The target is a GNAT family N-acetyltransferase from the Parcubacteria group: MEEKMTVQVSRFTTQTLRISSWREGCEVGHAYLYIMTNDLHDAPFGLVEDVFVEDQYRNQGVGHELMIKLMSLSKQAGVYKLIATSRDDGTRQSVHDWYERLGFKKYGVEFRIDIK

The starting antibody Fv, numbered sequentially along each chain: VH: QVQLPESGPRLVKPSETLSLTCSVSGESISESFYLWTWIRQHPGKGLEWIGNILFLGSTNYSPSLKTRLTISIDTSKNQFYLRLNSATAADTAVYYCARWELVSSPGSSSSNDRDVWGQGTTVTVSS VL: DIVMTQSPLSLPVTPGEPASISCRSSQSLEDFDGFTYLDWYLQKPGQSPQLLIYLASYRASGVPDRFSGSGSGTYFTLKISRVEAEDVGVYYCMQSRSVPFTFGQGTKVEIK

Predicted complex (target, then binder):
């Protein structure tokens, strides 16, 4: 007897952490860390999104402060990899250099569809 | 107060592995966010960055050494290591370990802790 | 890779007089965070290198006021306002803007 082929969906829970930096009672920067889990790995992985620093605070180390905390939280969550993405159109070399200084490696390419 | 003595064999035969240990005292490697760095200096020559390891275990290596180079960390011993495979006479140098500041903000570190260097150890690669 | 080029490579000095060392980078050392990733080191005879200036112009702790750094983009200068006998050694500029990190060739400063 031939079995019917079907598509099944299973759902998994993730966490999103918003990390913020503050000066004089005002938020001056933030970053997001997604902690992603599935049943193929004993540990989650992390995804870095939306790193932002207010322009007037850029030379005070805010970006490094956010990323240090984000990377520490990633270690505490037990992630087996941490992913950051950036455009590869020649306009983001400074960001790519920054990620390399933080220990990220160019690993693959990002494919993107904008959903309307 | 942070000290980084280098140790390991001072004489290495060609084709063998050059192995060095940096022992960190005065702070915990696992709770610090620095560049744990190896630098070398050939006889009569300038300084050459070899590579570093960060607290998550990621490494950056000099491209000229990358295929032979491994830098690793043992947080339980508070040490980090240099392994350079297939040594040649061209690897004869003084080797330094160092803790380099990653944070860019001036004044975010206490006095004298921006950069810390070991005293250096001479490694000779010869028959 | 960013190439760092120092000038001069040898600098004989007279105690009490000023001295100046330049460093050029093959690419800008300024980052989007507004900092310039250029450091100056001194290696005294028989010693490990010591940090003098970081981020182009900030004096490291314990470094005498006679040392100052300046410059931006691709051209940098280390100045010693009044050279002392203890300032002899080899001076290196180093960039940490991009991996791999690279040093200049060194400038040997010695008493005439």
């Amino acid at each position: 007897m031939e079995e019917k082929m079907t598509v099944q969906v299973s759902r998994f829970t993730t966490q999103t952490l918003r990390i913020s930096s503050w000066r004089e009672g005002c938020e001056v920067g933030h970053a997001y860390l997604y902690i992603m889990t599935n049943d193929l790995h004993d540990a989650p992985f992390g995804l870095v999104e939306d790193v932002f620093v207010e322009d007037q605070y850029r030379n005070q180390g805010v970006g490094h402060e956010l990323m240090i905390k984000l990377m520490s939280l990633s270690k505490q969550a037990g992630v087996y990899k941490l992913i950051a993405t950036s455009r590869d159109d020649g306009t983001r070399q400074s960001v790519h250099d920054w990620y390399e200084r933080l220990g990220f490696k160019k690993y693959g390419v990002e494919f993107r569809i904008d959903i309307k | 107060q942070v000290q980084l003595p280098e140790s390991g064999p001072r004489l290495v035969k060609p084709s063998e592995t050059l192995s060095l240990t940096c022992s960190v005292s005065g702070e915990s490697i696992s709770e610090s966010f620095y560049l744990w760095t190896w630098i070398r200096q050939h006889p009569g020559k300038g300084l050459e960055w070899i590579g570093n390891i960060l607290f998550l275990g990621s490494t950056n290596y000099s491209p000229s050494l990358k295929t032979r180079l491994t830098i690793s960390i043992d947080t339980s011993k508070n040490q980090f290591y240099l392994r350079l495979n297939s040594a040649t006479a061209a690897d004869t140098a003084v080797y330094y370990c160092a803790r380099w500041e990653l944070v860019s903000s001036p004044g975010s570190s206490s006095s004298n802790d921006r950069d810390v260097w070991g005293q250096g150890t001479t490694v000779t690669v010869s028959s | 890779d960013i190439v760092m080029t120092q000038s001069p490579l040898s600098l004989p000095v007279t105690p009490g007089e000023p001295a100046s060392i330049s460093c050029r980078s093959s690419q800008s050392l300024e980052d989007f965070d507004g900092f310039t990733y250029l450091d100056w080191y001194l290696q005294k005879p028989g010693q490990s290198p010591q940090l003098l200036i970081y981020l182009a112009s900030y004096r490291a702790s314990g470094v005498p006021d006679r040392f100052s750094g300046s410059g931006s983009g691709t051209y940098f200068t280390l100045k010693i306002s009044r050279v002392e006998a203890e300032d002899v050694g080899v001076y290196y500029c180093m960039q940490s803007r991009s991996v791999p990190f690279t040093f200049g060739q060194g400038t040997k400063v010695e008493i005439k």

All structures and binding changes here are computed predictions, not measurements.

## Design 1

VH L56 lies against target M71 and K75, VH L102 grazes target H64, R101 and L102, and VL V99 meets target R101. What follows from VH L56I, VH L102I and VL V99I?

The modelled interface holds level, so the starting sequence remains the working design. The isoleucines touch target M71, I68 and E100 respectively, probably trading one modest contact for another.

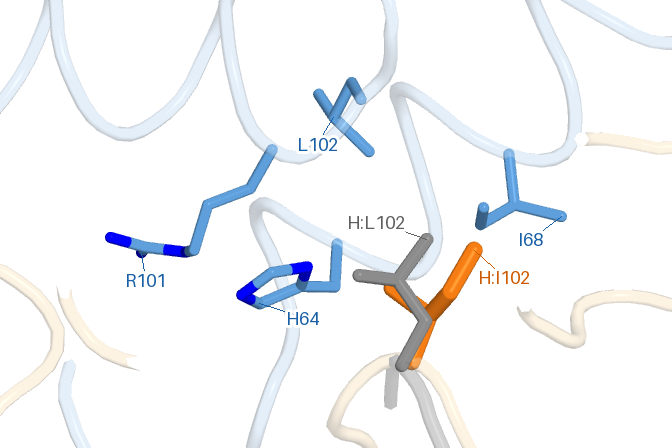
VH L102I, old side chain gray and new orange, with target H64, I68, R101 and L102 in blue. Only one of the repeated predictions is pictured each time, with dashes for its possible hydrogen bonds; some don't hold up in repeat predictions, and the text doesn't count them.

## Design 2

VH S58 hydrogen-bonds to target G103, VH N60 to target E100 and K105, and VL F35 rests on target N59. How do VH S58L, VH N60W and VL F35Q fare?

They underperform badly in silico, and no reliable pose emerges. Bulky VH replacements plausibly fit poorly where small polar groups reached the target backbone.

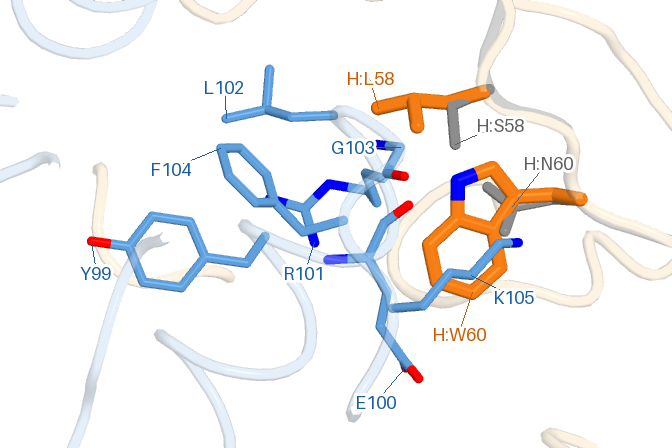
VH N60W and S58L, laid onto the earlier pose, near target E100, G103 and K105.

## Design 3

VH F55 covers target M71, S72 and K75, VL D31 pairs with target R101, and VL S98 hydrogen-bonds to target D97. What about VH F55L, VL D31E and VL S98H?

The modelled interface deteriorates sharply. VL H98 keeps its bond, but VH L55 loses steady contact and VL E31 abandons the salt bridge for target W98. Either loss could matter.

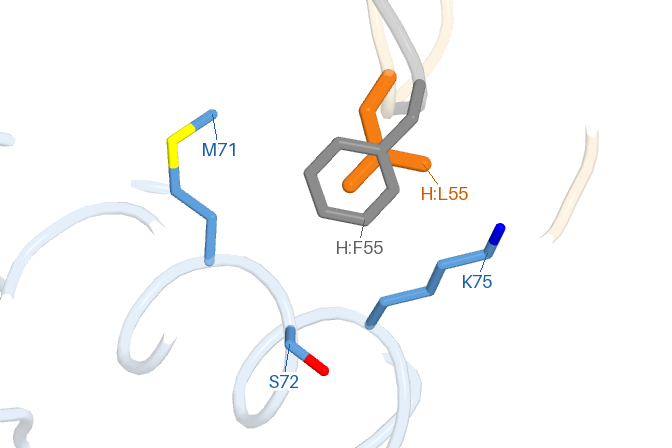
VH F55L with target M71, S72 and K75.

## Design 4

VH S30 brushes target K75, VL F32 nestles against target S94, V95 and W98, and VL F101 meets target R101. What do VH S30H, VL F32Y and VL F101Q do?

They are expected to hurt greatly. No dependable pose is available to explain why, though both phenylalanine sites may disfavor added polarity.

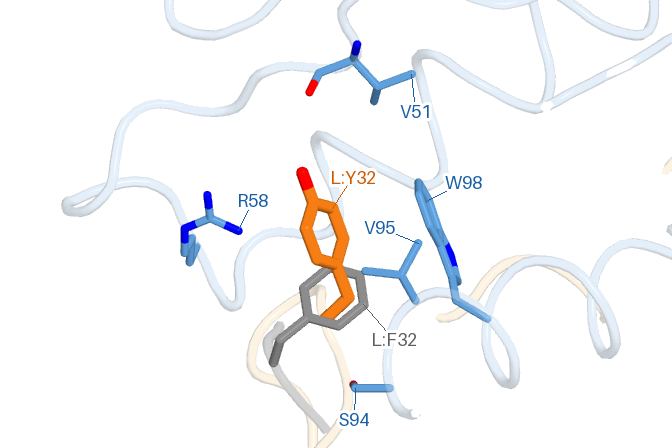
VL F32Y with target S94, V95 and W98.

## Design 5

VH L35, VH L102 and VL S96 all skim target R101. Do VH L35R, VH L102V and VL S96N change anything?

Predicted binding stays about the same. VH R35 hydrogen-bonds to the target R101 backbone, perhaps offset by a lost bond between VH N60 and target K105.

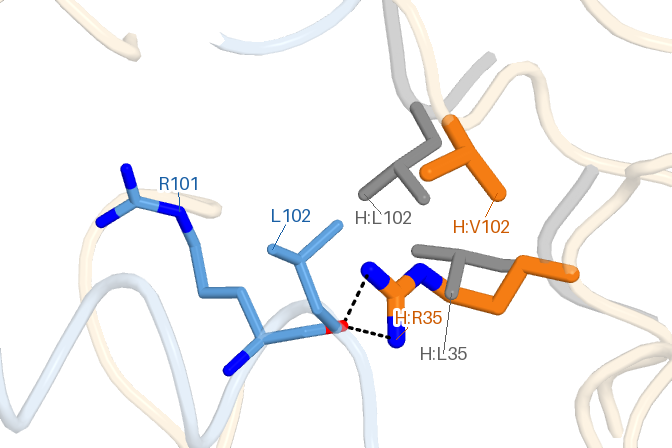
VH L102V and L35R with target R101 and L102.

## Design 6

VH L35 and S104 only graze target R101 and H64 respectively, and VL G34 has no steady partner. What comes of VH L35F, VH S104P and VL G34D?

The modelled interface improves, and all three enter the working design. VH P104 settles against target H64 and VL D34 forms a salt bridge with target R58, while VH F35 remains marginal. Engaging two underused positions likely explains the gain.

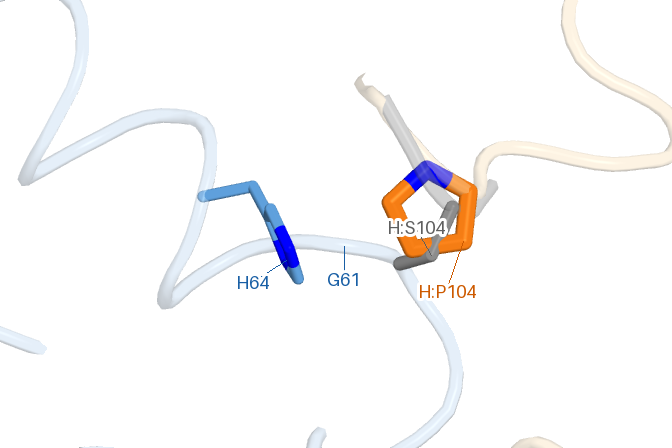
VH S104P with target G61 and H64.

## Design 7

VH F33 rests on target I68, while VH F35 brushes target R101 and VL D31 pairs with it. How do VH F33L, VH F35V and VL D31E compare?

This design underperforms heavily in silico. VL E31 retains the salt bridge, but neither smaller VH residue holds a steady contact, suggesting that the rings supplied useful reach.

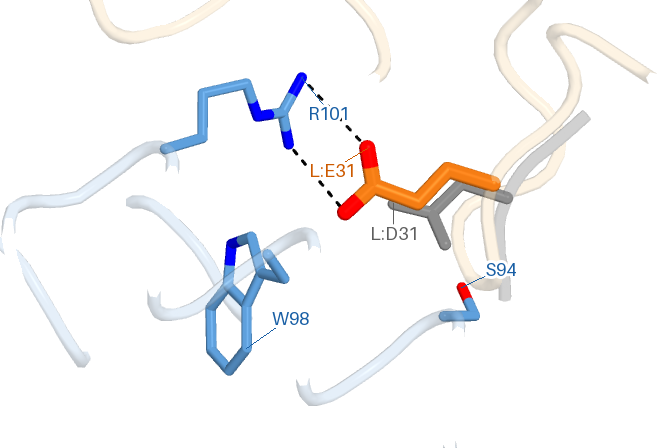
VL D31E with target S94, W98 and R101.

## Design 8

VH F33 contacts target I68, VH L102 meets target L102, and VL S98 bonds to target D97. Where do VH F33V, VH L102V and VL S98H lead?

Together they are expected to hurt. VH V33 still reaches target I68, and the VH V102 backbone bonds to target R101. VL H98 touches target D97 without a hydrogen bond while VL R97 loses its packing there, a possible cause.

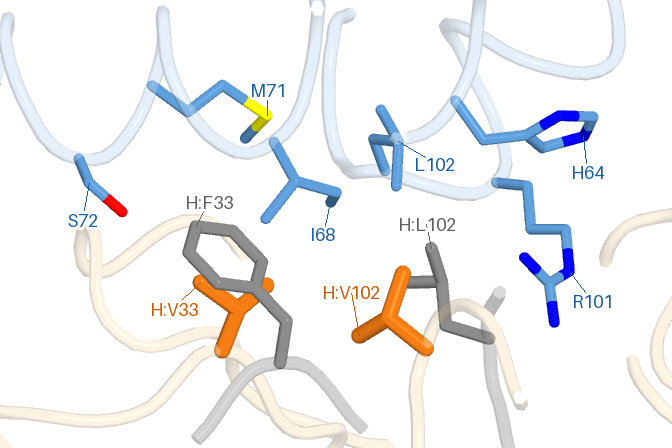
VH L102V and F33V with target I68, R101 and L102.

## Design 9

VH F33 and L54 lie against target I68 and L102 respectively, while VL R97 bonds to target S94 and forms a salt bridge with target D97. What happens with VH F33L, VH L54V and VL R97F?

The modelled interface deteriorates. VH L33 keeps its contact, but VH V54 scarcely reaches the target, and VL F97 packs without either polar interaction. Lost reach and charge pairing probably contribute.

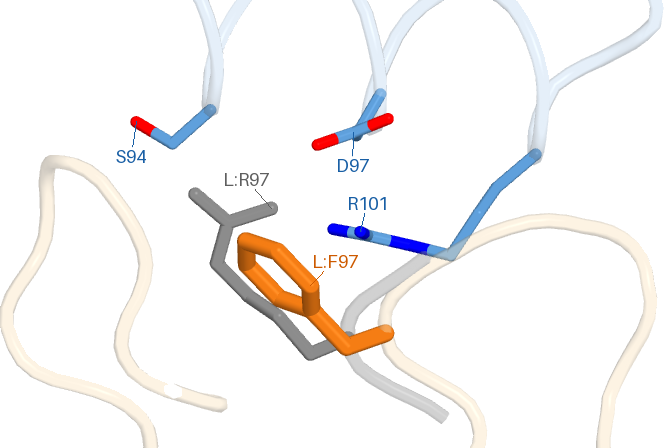
VL R97F with target S94, D97 and R101.

## Design 10

VH L54 touches target L102, VL D34 pairs with target R58, and VL R97 with target D97. What is the effect of VH L54D, VL D34V and VL R97F?

Predicted binding falls steeply. VL V34 touches target N59 and VL F97 target D97, but both salt bridges vanish. VH D54 makes little contact, and its charge likely suits the neighboring target leucine poorly.

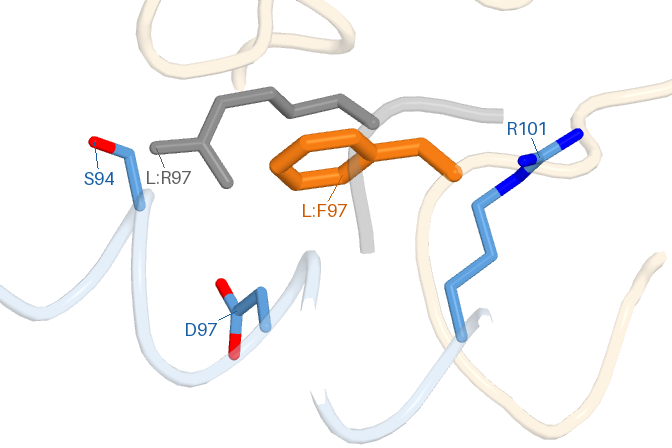
VL R97F beside target S94, D97 and R101.

## Design 11

VL F35 lies along target N59 and Q60, VL Y37 against target R101, and VL S98 bonds to target D97. What do VL F35Y, Y37I and S98N bring?

The result is a tie in silico, and none is kept. VL Y35 hydrogen-bonds to the target backbone from N59 to G61, but VL I37 and N98 hardly reach their partners, so the effects may cancel.

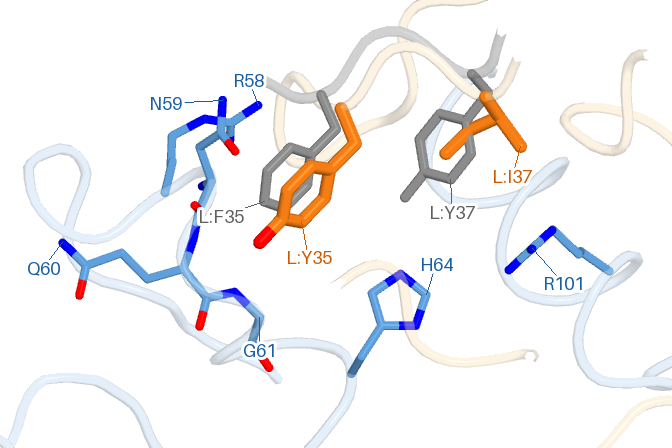
VL F35Y and Y37I with target N59, Q60, G61 and R101.

## Design 12

VH F35 skims target R101, VH L102 meets target L102, and VL F32 covers target S94, V95 and W98. How do VH F35L, VH L102V and VL F32L perform?

They underperform in silico. VH L35 stays marginal, and VH V102 displaces VH P104 as a partner of target H64. VL L32 loses target V95 and W98, plausibly weakening hydrophobic packing.

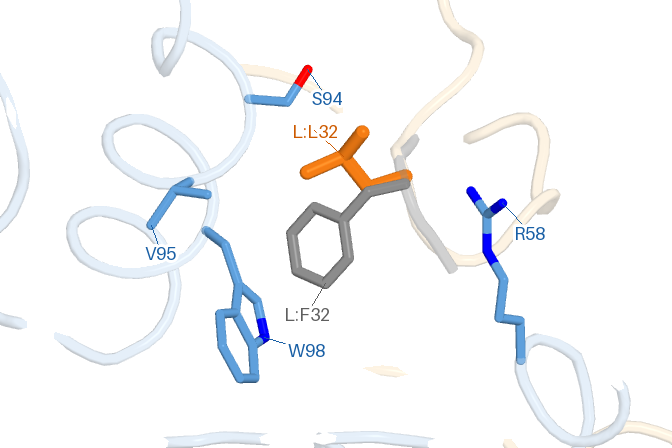
VL F32L with target R58, S94, V95 and W98.

## Design 13

VH L102 touches target L102, VL F35 target N59 and Q60, and VL Y37 target R101. What results from VH L102V, VL F35I and VL Y37F?

This combination outperforms the working design in silico and replaces it. The VH V102 backbone bonds to target R101, VL I35 fits against target N59 and G61, and VL F37 against target H64 and R101. VH L102V also appears in level and poorer designs, so the VL pair may matter, though no mutation is isolated.

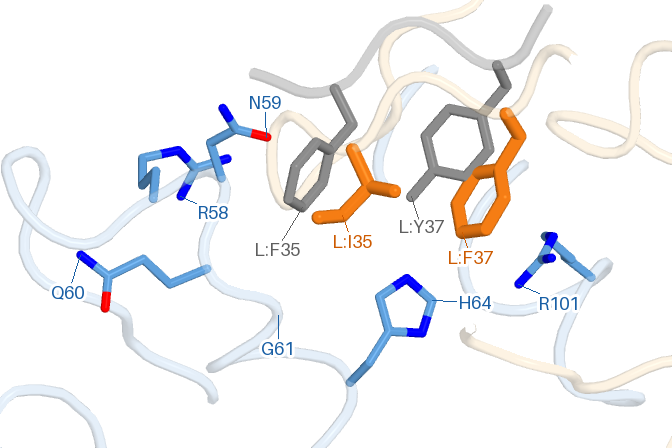
VL F35I and Y37F with target N59, G61, H64 and R101.

## Design 14

VH F35 and VL F101 now both press on target R101, and VL F32 on target V95 and W98. What about VH F35E, VL F32L and VL F101Q?

The modelled interface deteriorates severely. VL L32 keeps those contacts, but VH E35 and VL Q101 disengage. Packing around target R101 seems more useful at these sites than polarity or an opposite charge.

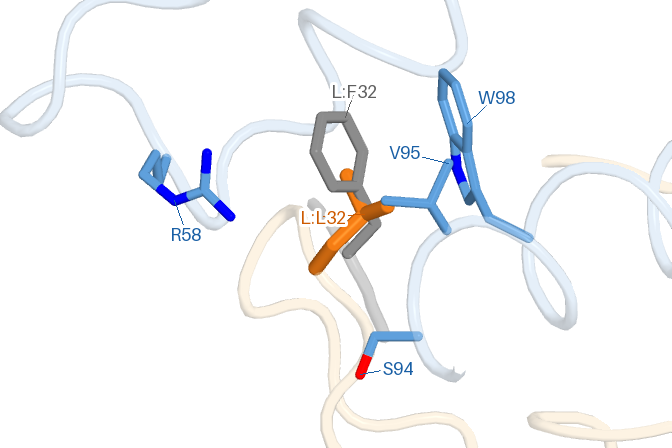
VL F32L beside target R58, S94, V95 and W98.

## What the predictions favor

Design 13 is the best overall and far outperforms the start in silico. It carries VH L35F, L102V and S104P with VL G34D, F35I and Y37F: VH: QVQLPESGPRLVKPSETLSLTCSVSGESISESFYFWTWIRQHPGKGLEWIGNILFLGSTNYSPSLKTRLTISIDTSKNQFYLRLNSATAADTAVYYCARWEVVPSPGSSSSNDRDVWGQGTTVTVSS VL: DIVMTQSPLSLPVTPGEPASISCRSSQSLEDFDDITFLDWYLQKPGQSPQLLIYLASYRASGVPDRFSGSGSGTYFTLKISRVEAEDVGVYYCMQSRSVPFTFGQGTKVEIK

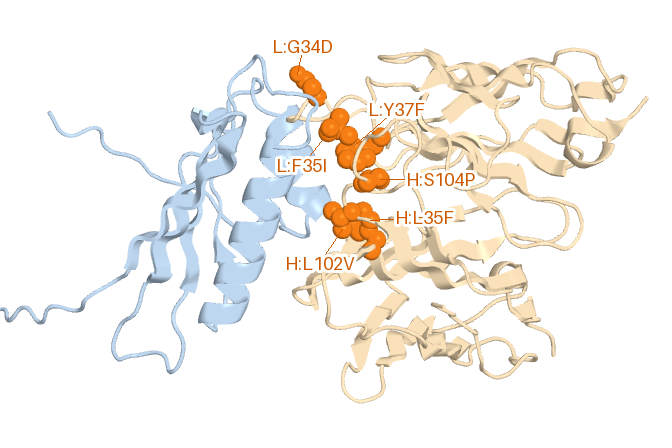
The final complex, target pale blue and binder pale orange, with mutated side chains as orange spheres.

Because mutations come in groups, preferences at single positions are inferences. The predictions favor aromatic rings at VH 35, VL 37 and VL 101 around target R101, and phenylalanine at VL 32 against target V95 and W98. They also favor large hydrophobic residues at VH 33, 55 and 56 along the target helix from I68 to K75, and leucine at VH 54 against target L102.

Among polar contacts, they favor an acid at VL 34 for target R58, arginine at VL 97 for target D97, aspartate at VL 31 and 33 near target N59 to H64, and small hydrogen-bonding residues at VH 58 and 60. They argue against shrinking VH F33, VH F55 or VL F32, making the hydrophobic contacts at VH 54 or VL 101 polar, crowding VH 58 and 60, or removing the charges at VL 34 and 97.